The binder covers a surface of the molybdopterin synthase catalytic subunit made of β-strands and the loops and helices beside them, where exposed aromatic side chains lie among lysines and glutamates. It is a 91-residue minibinder that meets this surface with its first and third helices. All structures and binding outcomes here are computed, not measured.

Target sequence: MEVLIKIKDTITVQEALDFIHTPECGGEVIFAGTVRNHTKQQPVTKLFYECYEEMALLEMHKIAQQVQEKWDVKKLAMLHAIGDKYPGELAVVIAVSSAHRGIAFDACEYTIDTLKETVPIWKKEFFDVEI

Starting binder: MSRVEEMAEDLREEMYRIARIVGKLGEETREEADRLAEEFVEEVDRKAREIEETDLSPKGKAAELENWGGDRFEEYAREIVRKIKEIQAAQ

Predicted structure:
Amino acid sequence: MEVLIKIKDTITVQEALDFIHTPECGGEVIFAGTVRNHTKQQPVTKLFYECYEEMALLEMHKIAQQVQEKWDVKKLAMLHAIGDKYPGELAVVIAVSSAHRGIAFDACEYTIDTLKETVPIWKKEFFDVEI
Amino acid sequence: MSRVEEMAEDLREEMYRIARIVGKLGEETREEADRLAEEFVEEVDRKAREIEETDLSPKGKAAELENWGGDRFEEYAREIVRKIKEIQAAQ
């Protein structure tokens, strides 16, 4: 399994798609996590992402190893943003390619769920409190 | 649940999540991360109670917690990482 793992200010779906695309795979699944313009009906003006980068990268590589053990995934990308992110901007992209779509859906869901539970990336929400 | 209590719960949960994740690095790391997380949680609980007892509108109460809680959360999150790096460097 080939893996692309990055934590950086700006991420794109295209970078992840370009990595996972291969003629041997007929299933490609992409999850794009974006900043919502509200949380619990309170308007959000931005999020600020921080991480413990050294540990975050190690934990993301462990997730990739777990995915390889569980499924016949050909390529996996995990891109996470850091810094200020505004409503509509990308926070995370998970991309998976496999022979058929079933494995790609399962592995993609496992990857994003495990990332949220185990990777030391956190956010601060900023609200429009005048509304 | 009031908006202030929802925001306070979000702050507590996120701090506990950070401490749980980084605490996996070792016993001394876990003890220090837990100590700092509990300190932050106690401050959040105290501040939320203080805010709820004011005559501020629901929006004013949310603004008060937002202004205070964001800075305190960042301070504690960074202090946890700083302490963990010190512990790891000494090993």

Each mutant is built on the incumbent, the best design so far, and compared with it. Substitutions are always in the binder, and target residues are labelled as such.

With R to S at position 17 and E to I at position 66, the first mutant is predicted to be an inferior binder. In the starting design, R17 on helix 1 hydrogen-bonds to the backbone of target K116, V119 and I121, while E66 on helix 3 rests against target F127. The mutant cannot be placed reliably on the target, so its contacts offer no explanation. The starting design stays.

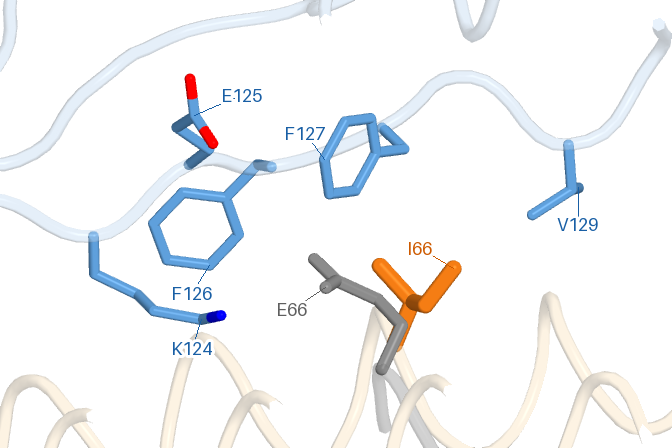
E to I at position 66 near target E125 and F127, with the old side chain gray, the new one orange and target residues blue. In every panel, a dashed line is a polar contact in that particular model; the text follows the consensus of the predictions, so the two can differ.

Predicted affinity falls sharply after G to A at position 23, A to V at position 63 and A to L at position 77. G23 has no stable contact, whereas A63 lies against target V129 and A77 against target W122. Larger side chains may crowd the interface or the fold, but without a trustworthy model of the complex the cause remains open.

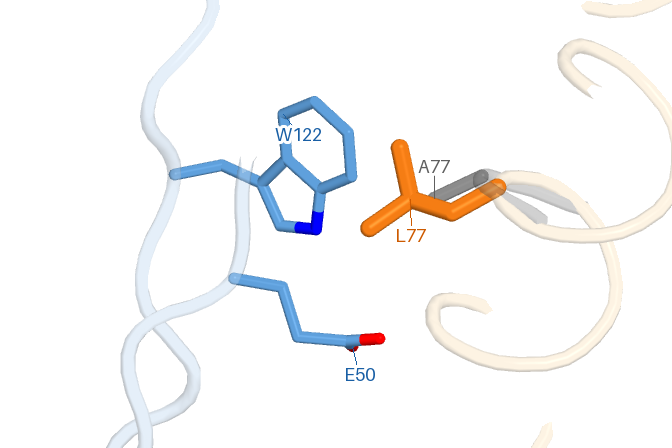
A to L at position 77, laid onto the incumbent's pose beside target E50 and W122.

For R to H at position 17, V to L at position 22 and E to M at position 74, predicted binding moves steeply upward. E74 sits near target E50, a like charge; M74 removes that pairing and nestles among target F48, E50, W122 and K124. On helix 1, L22 trades target M55 for Y52 and P120, and H17 keeps the backbone bond to target K116 while leaning on E117. Relieved repulsion and fuller nonpolar packing plausibly contribute, though no substitution is tested alone. All three enter the new incumbent.

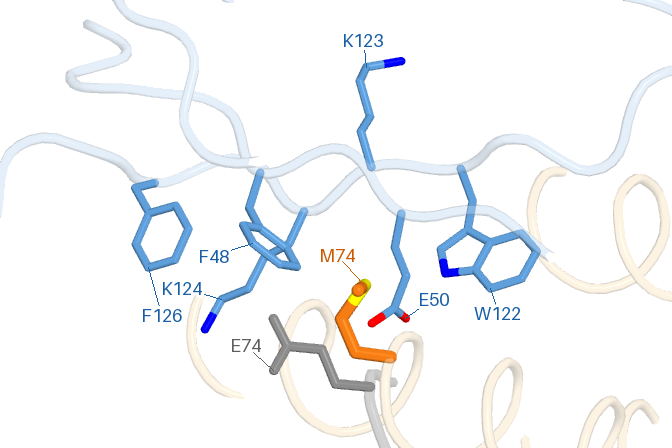
E to M at position 74 among target F48, E50, W122 and K124.

With G to R at position 60, D to E at position 71 and A to H at position 77, modelled engagement is far worse than the incumbent's. Along helix 3, G60 grazes target I131, D71 forms a salt bridge with target K124, and A77 meets target W122. A polar ring may fit poorly against that tryptophan, but the mutant yields no dependable pose to check.

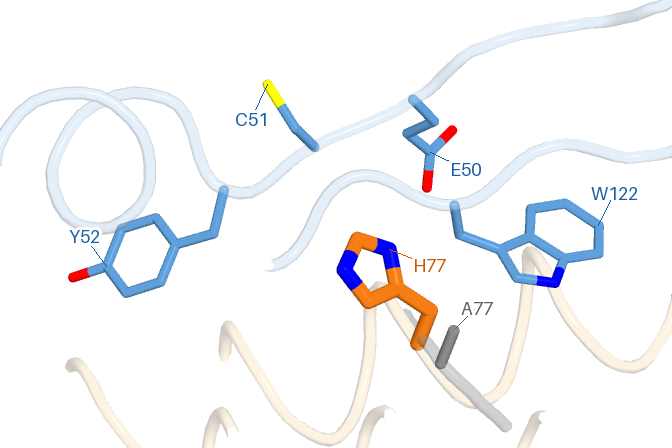
A to H at position 77 beside target E50, Y52 and W122.

The mutant combining D to E at position 10, I to Q at position 18 and M to A at position 74 is predicted to underperform the incumbent by a wide margin. E10 preserves the salt bridge to target K40. Q18 stays on target W122 and bonds to the backbone of target I121, but leaves P120. A74 only brushes target E50 and W122, vacating the space methionine fills. Lost nonpolar packing probably outweighs the new hydrogen bond.

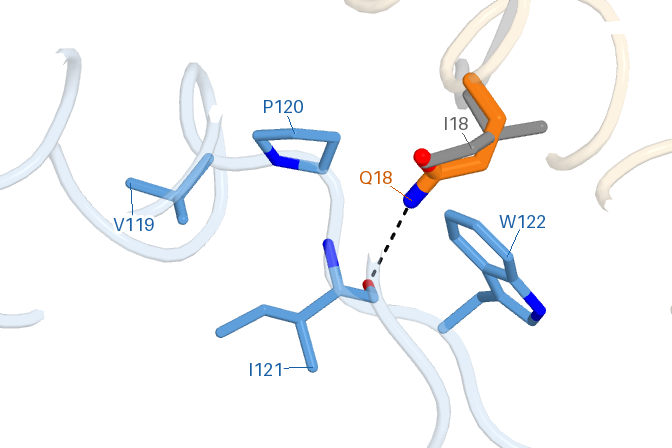
I to Q at position 18 beside target P120, I121 and W122.

Given K to Q at position 24, M to E at position 74 and R to K at position 78, the binder is expected to bind far worse. Q24 picks up target M55, and K78 retains the salt bridge to target E50 without arginine's packing. E74 pairs with target K124 but returns a negative charge to the side of target E50, suggesting that this site prefers a long, neutral side chain.

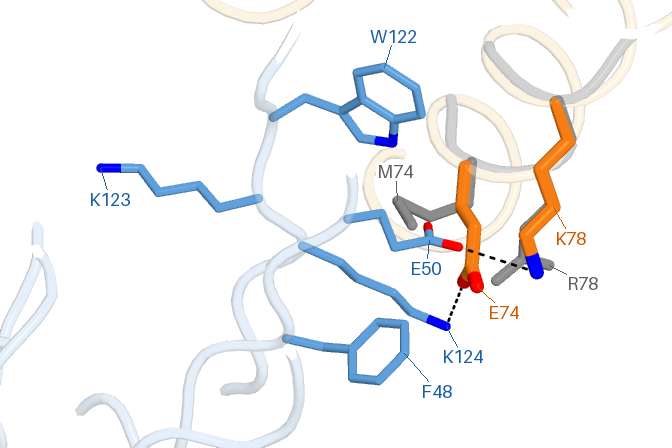
M to E at position 74 and R to K at position 78 near target F48, E50 and K124.

Installing L to P at position 25, F to H at position 73 and R to D at position 78 gives a poorer predicted binder. P25 loses leucine's contact with target M55, and proline can distort a helix. H73 remains on target W122. D78 turns a salt bridge with target E50 into a meeting of like charges, a likely penalty.

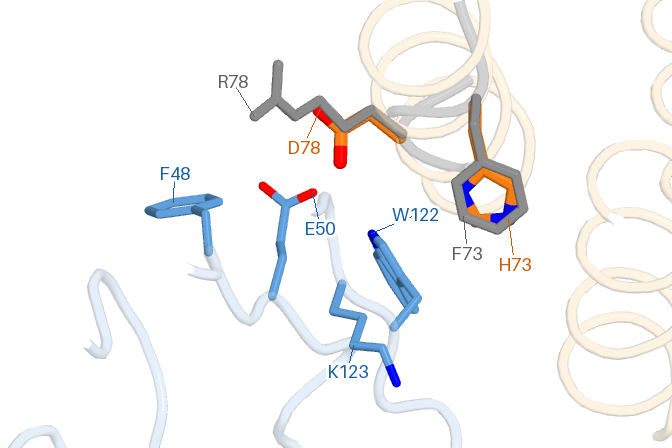
R to D at position 78 and F to H at position 73 near target E50 and W122.

Computed affinity decreases following D to N at position 10, L to Y at position 22 and V to R at position 81. N10 exchanges the salt bridge with target K40 for contacts with target E125 and F127. Y22 keeps leucine's partners, and R81 stays on target Y52 while bonding to the backbone of target C51. The whole binder shifts, loosening helix 1 from target E117 and P120, so the loss is hard to localize.

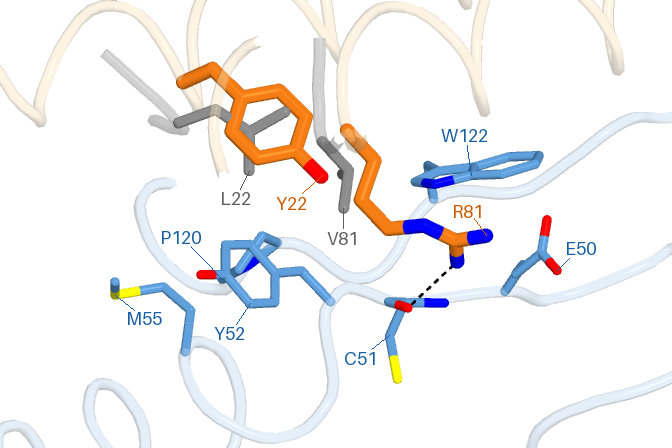
V to R at position 81 and L to Y at position 22 around target C51, Y52 and P120.

For I to K at position 21, A to M at position 63 and E to L at position 66, predicted binding stays about level. K21 preserves the packing along target E117 to P120 and adds backbone bonds to target K116 and V119. M63 reaches target Q42 and F127, and L66 removes an acid near target E125. These apparent gains bring no clear benefit, which the contacts do not explain, and the incumbent stands.

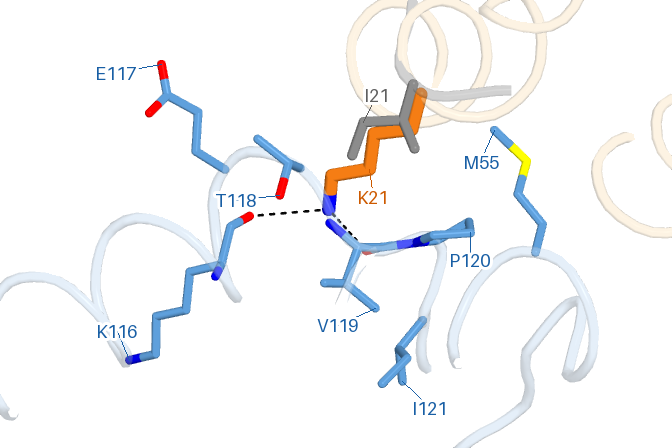
I to K at position 21 along target K116 to I121.

With E to G at position 66 and F to K at position 73, the target is engaged better in the model. G66 sheds the charge near target E125 and only skims target F127, which binder M7 now contacts. K73 exchanges phenylalanine's packing on target W122 for a hydrogen bond to the backbone of target K123. Either substitution could be responsible, and both carry forward in the new incumbent.

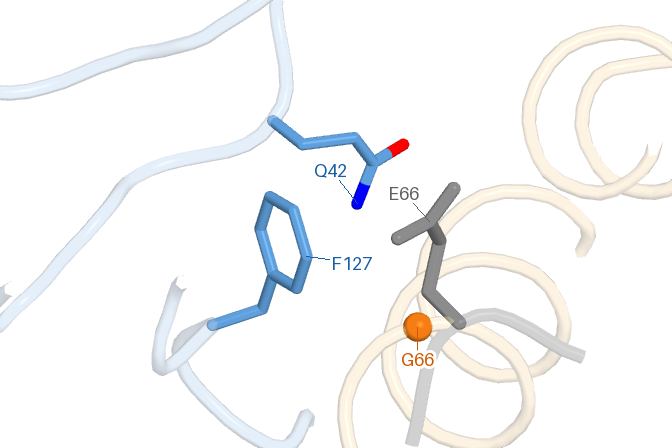
E to G at position 66 near target Q42 and F127.

The pair L to V at position 22 and G to T at position 66 falls far behind the incumbent in predicted binding. The shorter V22 touches target M55 instead of target Y52 and W122, while T66 presses on target F127. Lost aromatic contact may matter, as may placing two β-branched residues in helices.

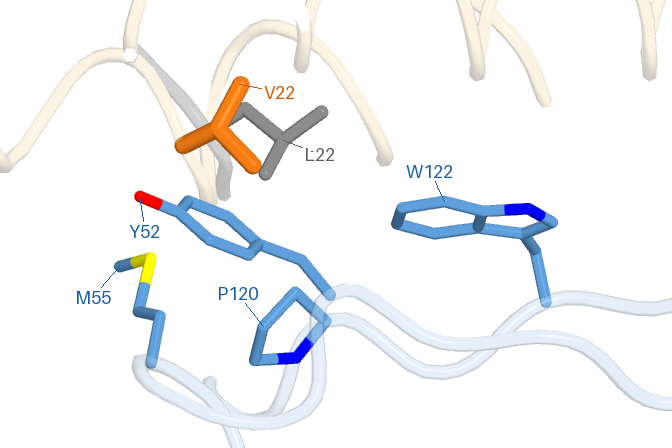
L to V at position 22 among target Y52, M55 and W122.

Given H to T at position 17 and S to K at position 57, the binder is expected to bind much as before. T17 gives up the contacts with target K116 and E117, and loop position 57 has no lasting contact with either side chain. Histidine's backbone bond therefore seems dispensable here. Neither substitution is kept.

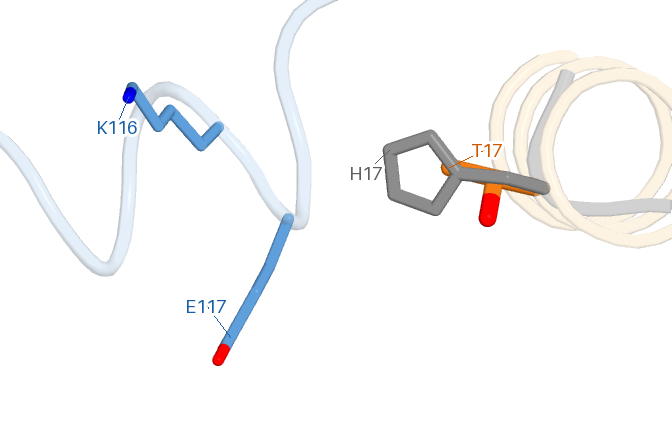
H to T at position 17 beside target K116 and E117.

With R to H at position 20, G to A at position 66 and D to F at position 71, the mutant is predicted to be a weaker binder. H20 loses a marginal contact with target E117, and A66 settles against target F127. F71 lies along target K124 but cannot pair with its charge as aspartate does, a plausible cost.

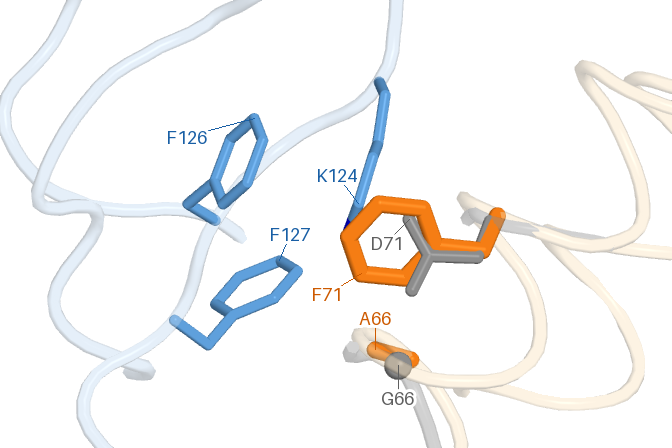
G to A at position 66 and D to F at position 71 near target K124, F126 and F127.

Predicted affinity is roughly maintained after A to I at position 77 and Q to V at position 88. I77 sits on target W122 as alanine does, although binder L22 loses that contact, and V88 drops a faint touch on target Y52. Position 77 can apparently accept some extra bulk. The incumbent is unchanged.

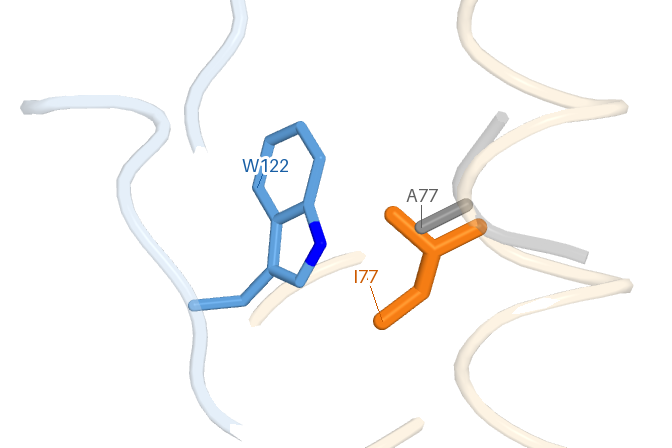
A to I at position 77 against target W122.

For D to W at position 71 and V to M at position 81, computed binding moves downward. W71 spreads over target K124 and F126, and M81 adds target W122 to valine's contact with target Y52. The extra packing seems not to repay the lost salt bridge to target K124, though M81 could also contribute to the decline.

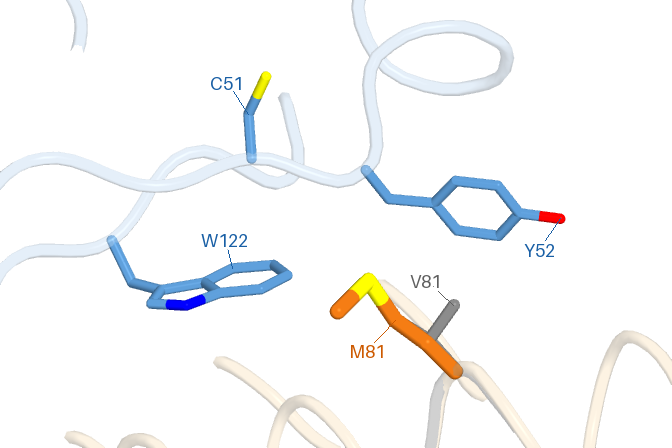
V to M at position 81 beside target C51, Y52 and W122.

With N to D at position 67, A to G at position 77 and I to R at position 84, modelled engagement is far worse. D67 keeps a hydrogen bond to the backbone of target F127 but no longer packs against that residue. G77 scarcely reaches target W122, and R84 brings a charge to target Y52. Thinner nonpolar contact and a more flexible helix 3 are possible causes.

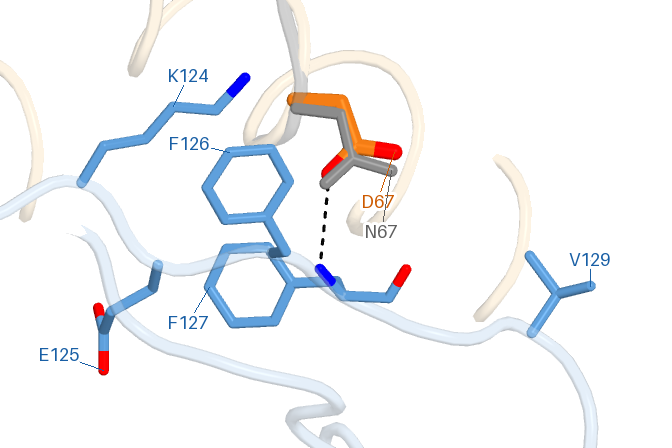
N to D at position 67 along target K124 to F127.

The set of R to K at position 3, K to R at position 24 and N to T at position 67 is predicted to underperform the incumbent. K3 moves a hydrogen bond from target Q42 to Q41, and R24 gains a salt bridge with target E59. T67 forfeits both the backbone bond and the packing at target F127, the likeliest source of the loss.

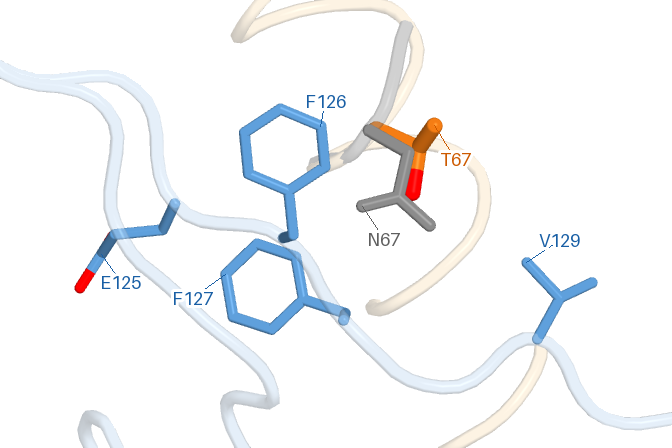
N to T at position 67 near target F127 and V129.

Given M to L at position 7, I to L at position 18 and Q to L at position 88, the binder is expected to bind about equally well. L7 meets target K40 instead of F127, L18 stays on target W122, and L88 remains at the fringe of target Y52. These substitutions appear tolerated, but none is carried forward.

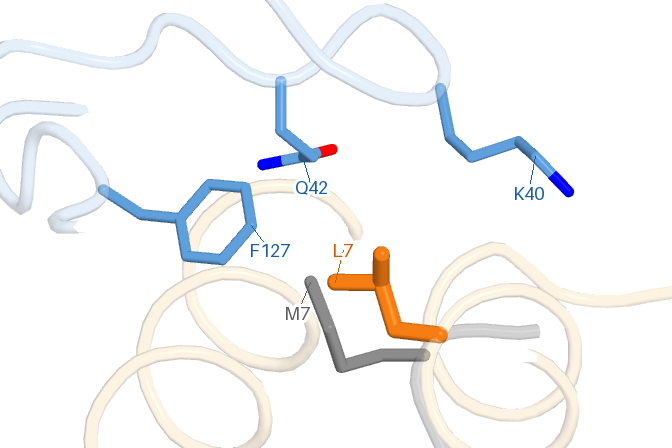
M to L at position 7 near target K40, Q42 and F127.

The best design overall is the tenth mutant, with a confidently modelled interface and far better predicted binding than the start. It carries R to H at position 17, V to L at position 22, E to G at position 66, F to K at position 73 and E to M at position 74.

Final binder: MSRVEEMAEDLREEMYHIARILGKLGEETREEADRLAEEFVEEVDRKAREIEETDLSPKGKAAELGNWGGDRKMEYAREIVRKIKEIQAAQ

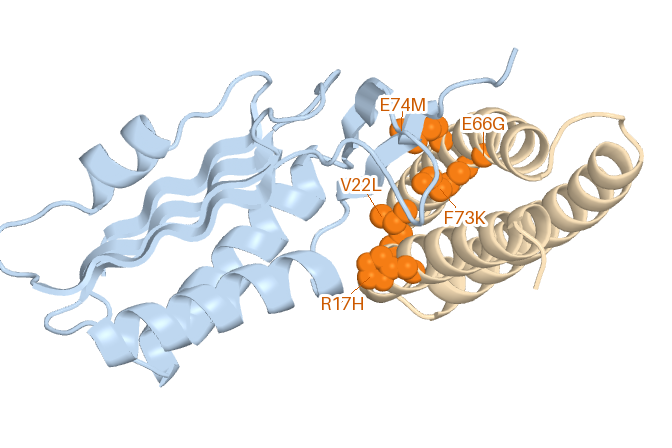
The final complex, with the target pale blue, the binder pale orange and side chains that differ from the start as orange spheres.

Because every mutant combines substitutions, the preferences of single positions are inferences. The predictions favor nonpolar cover for target W122 and Y52, supplied by binder I18, L22, A77, V81 and I84, and a long, neutral side chain such as methionine at position 74, between target F48, E50, W122 and K124. Around this core they favor complementary charges: binder D10 with target K40, binder D71 with target K124, and binder R78 with target E50. They also favor hydrogen bonds from binder N67 and K73 to the target's strand backbone, together with glycine at position 66.

Binder positions 7, 17, 21, 57 and 88 appear more forgiving, and leucine at 18 and isoleucine at 77 are tolerated. The predictions argue against acids at 74 or 78 facing target E50, aromatics in place of binder D71, shorter side chains at 22 or 74, and glycine, leucine or histidine at 77.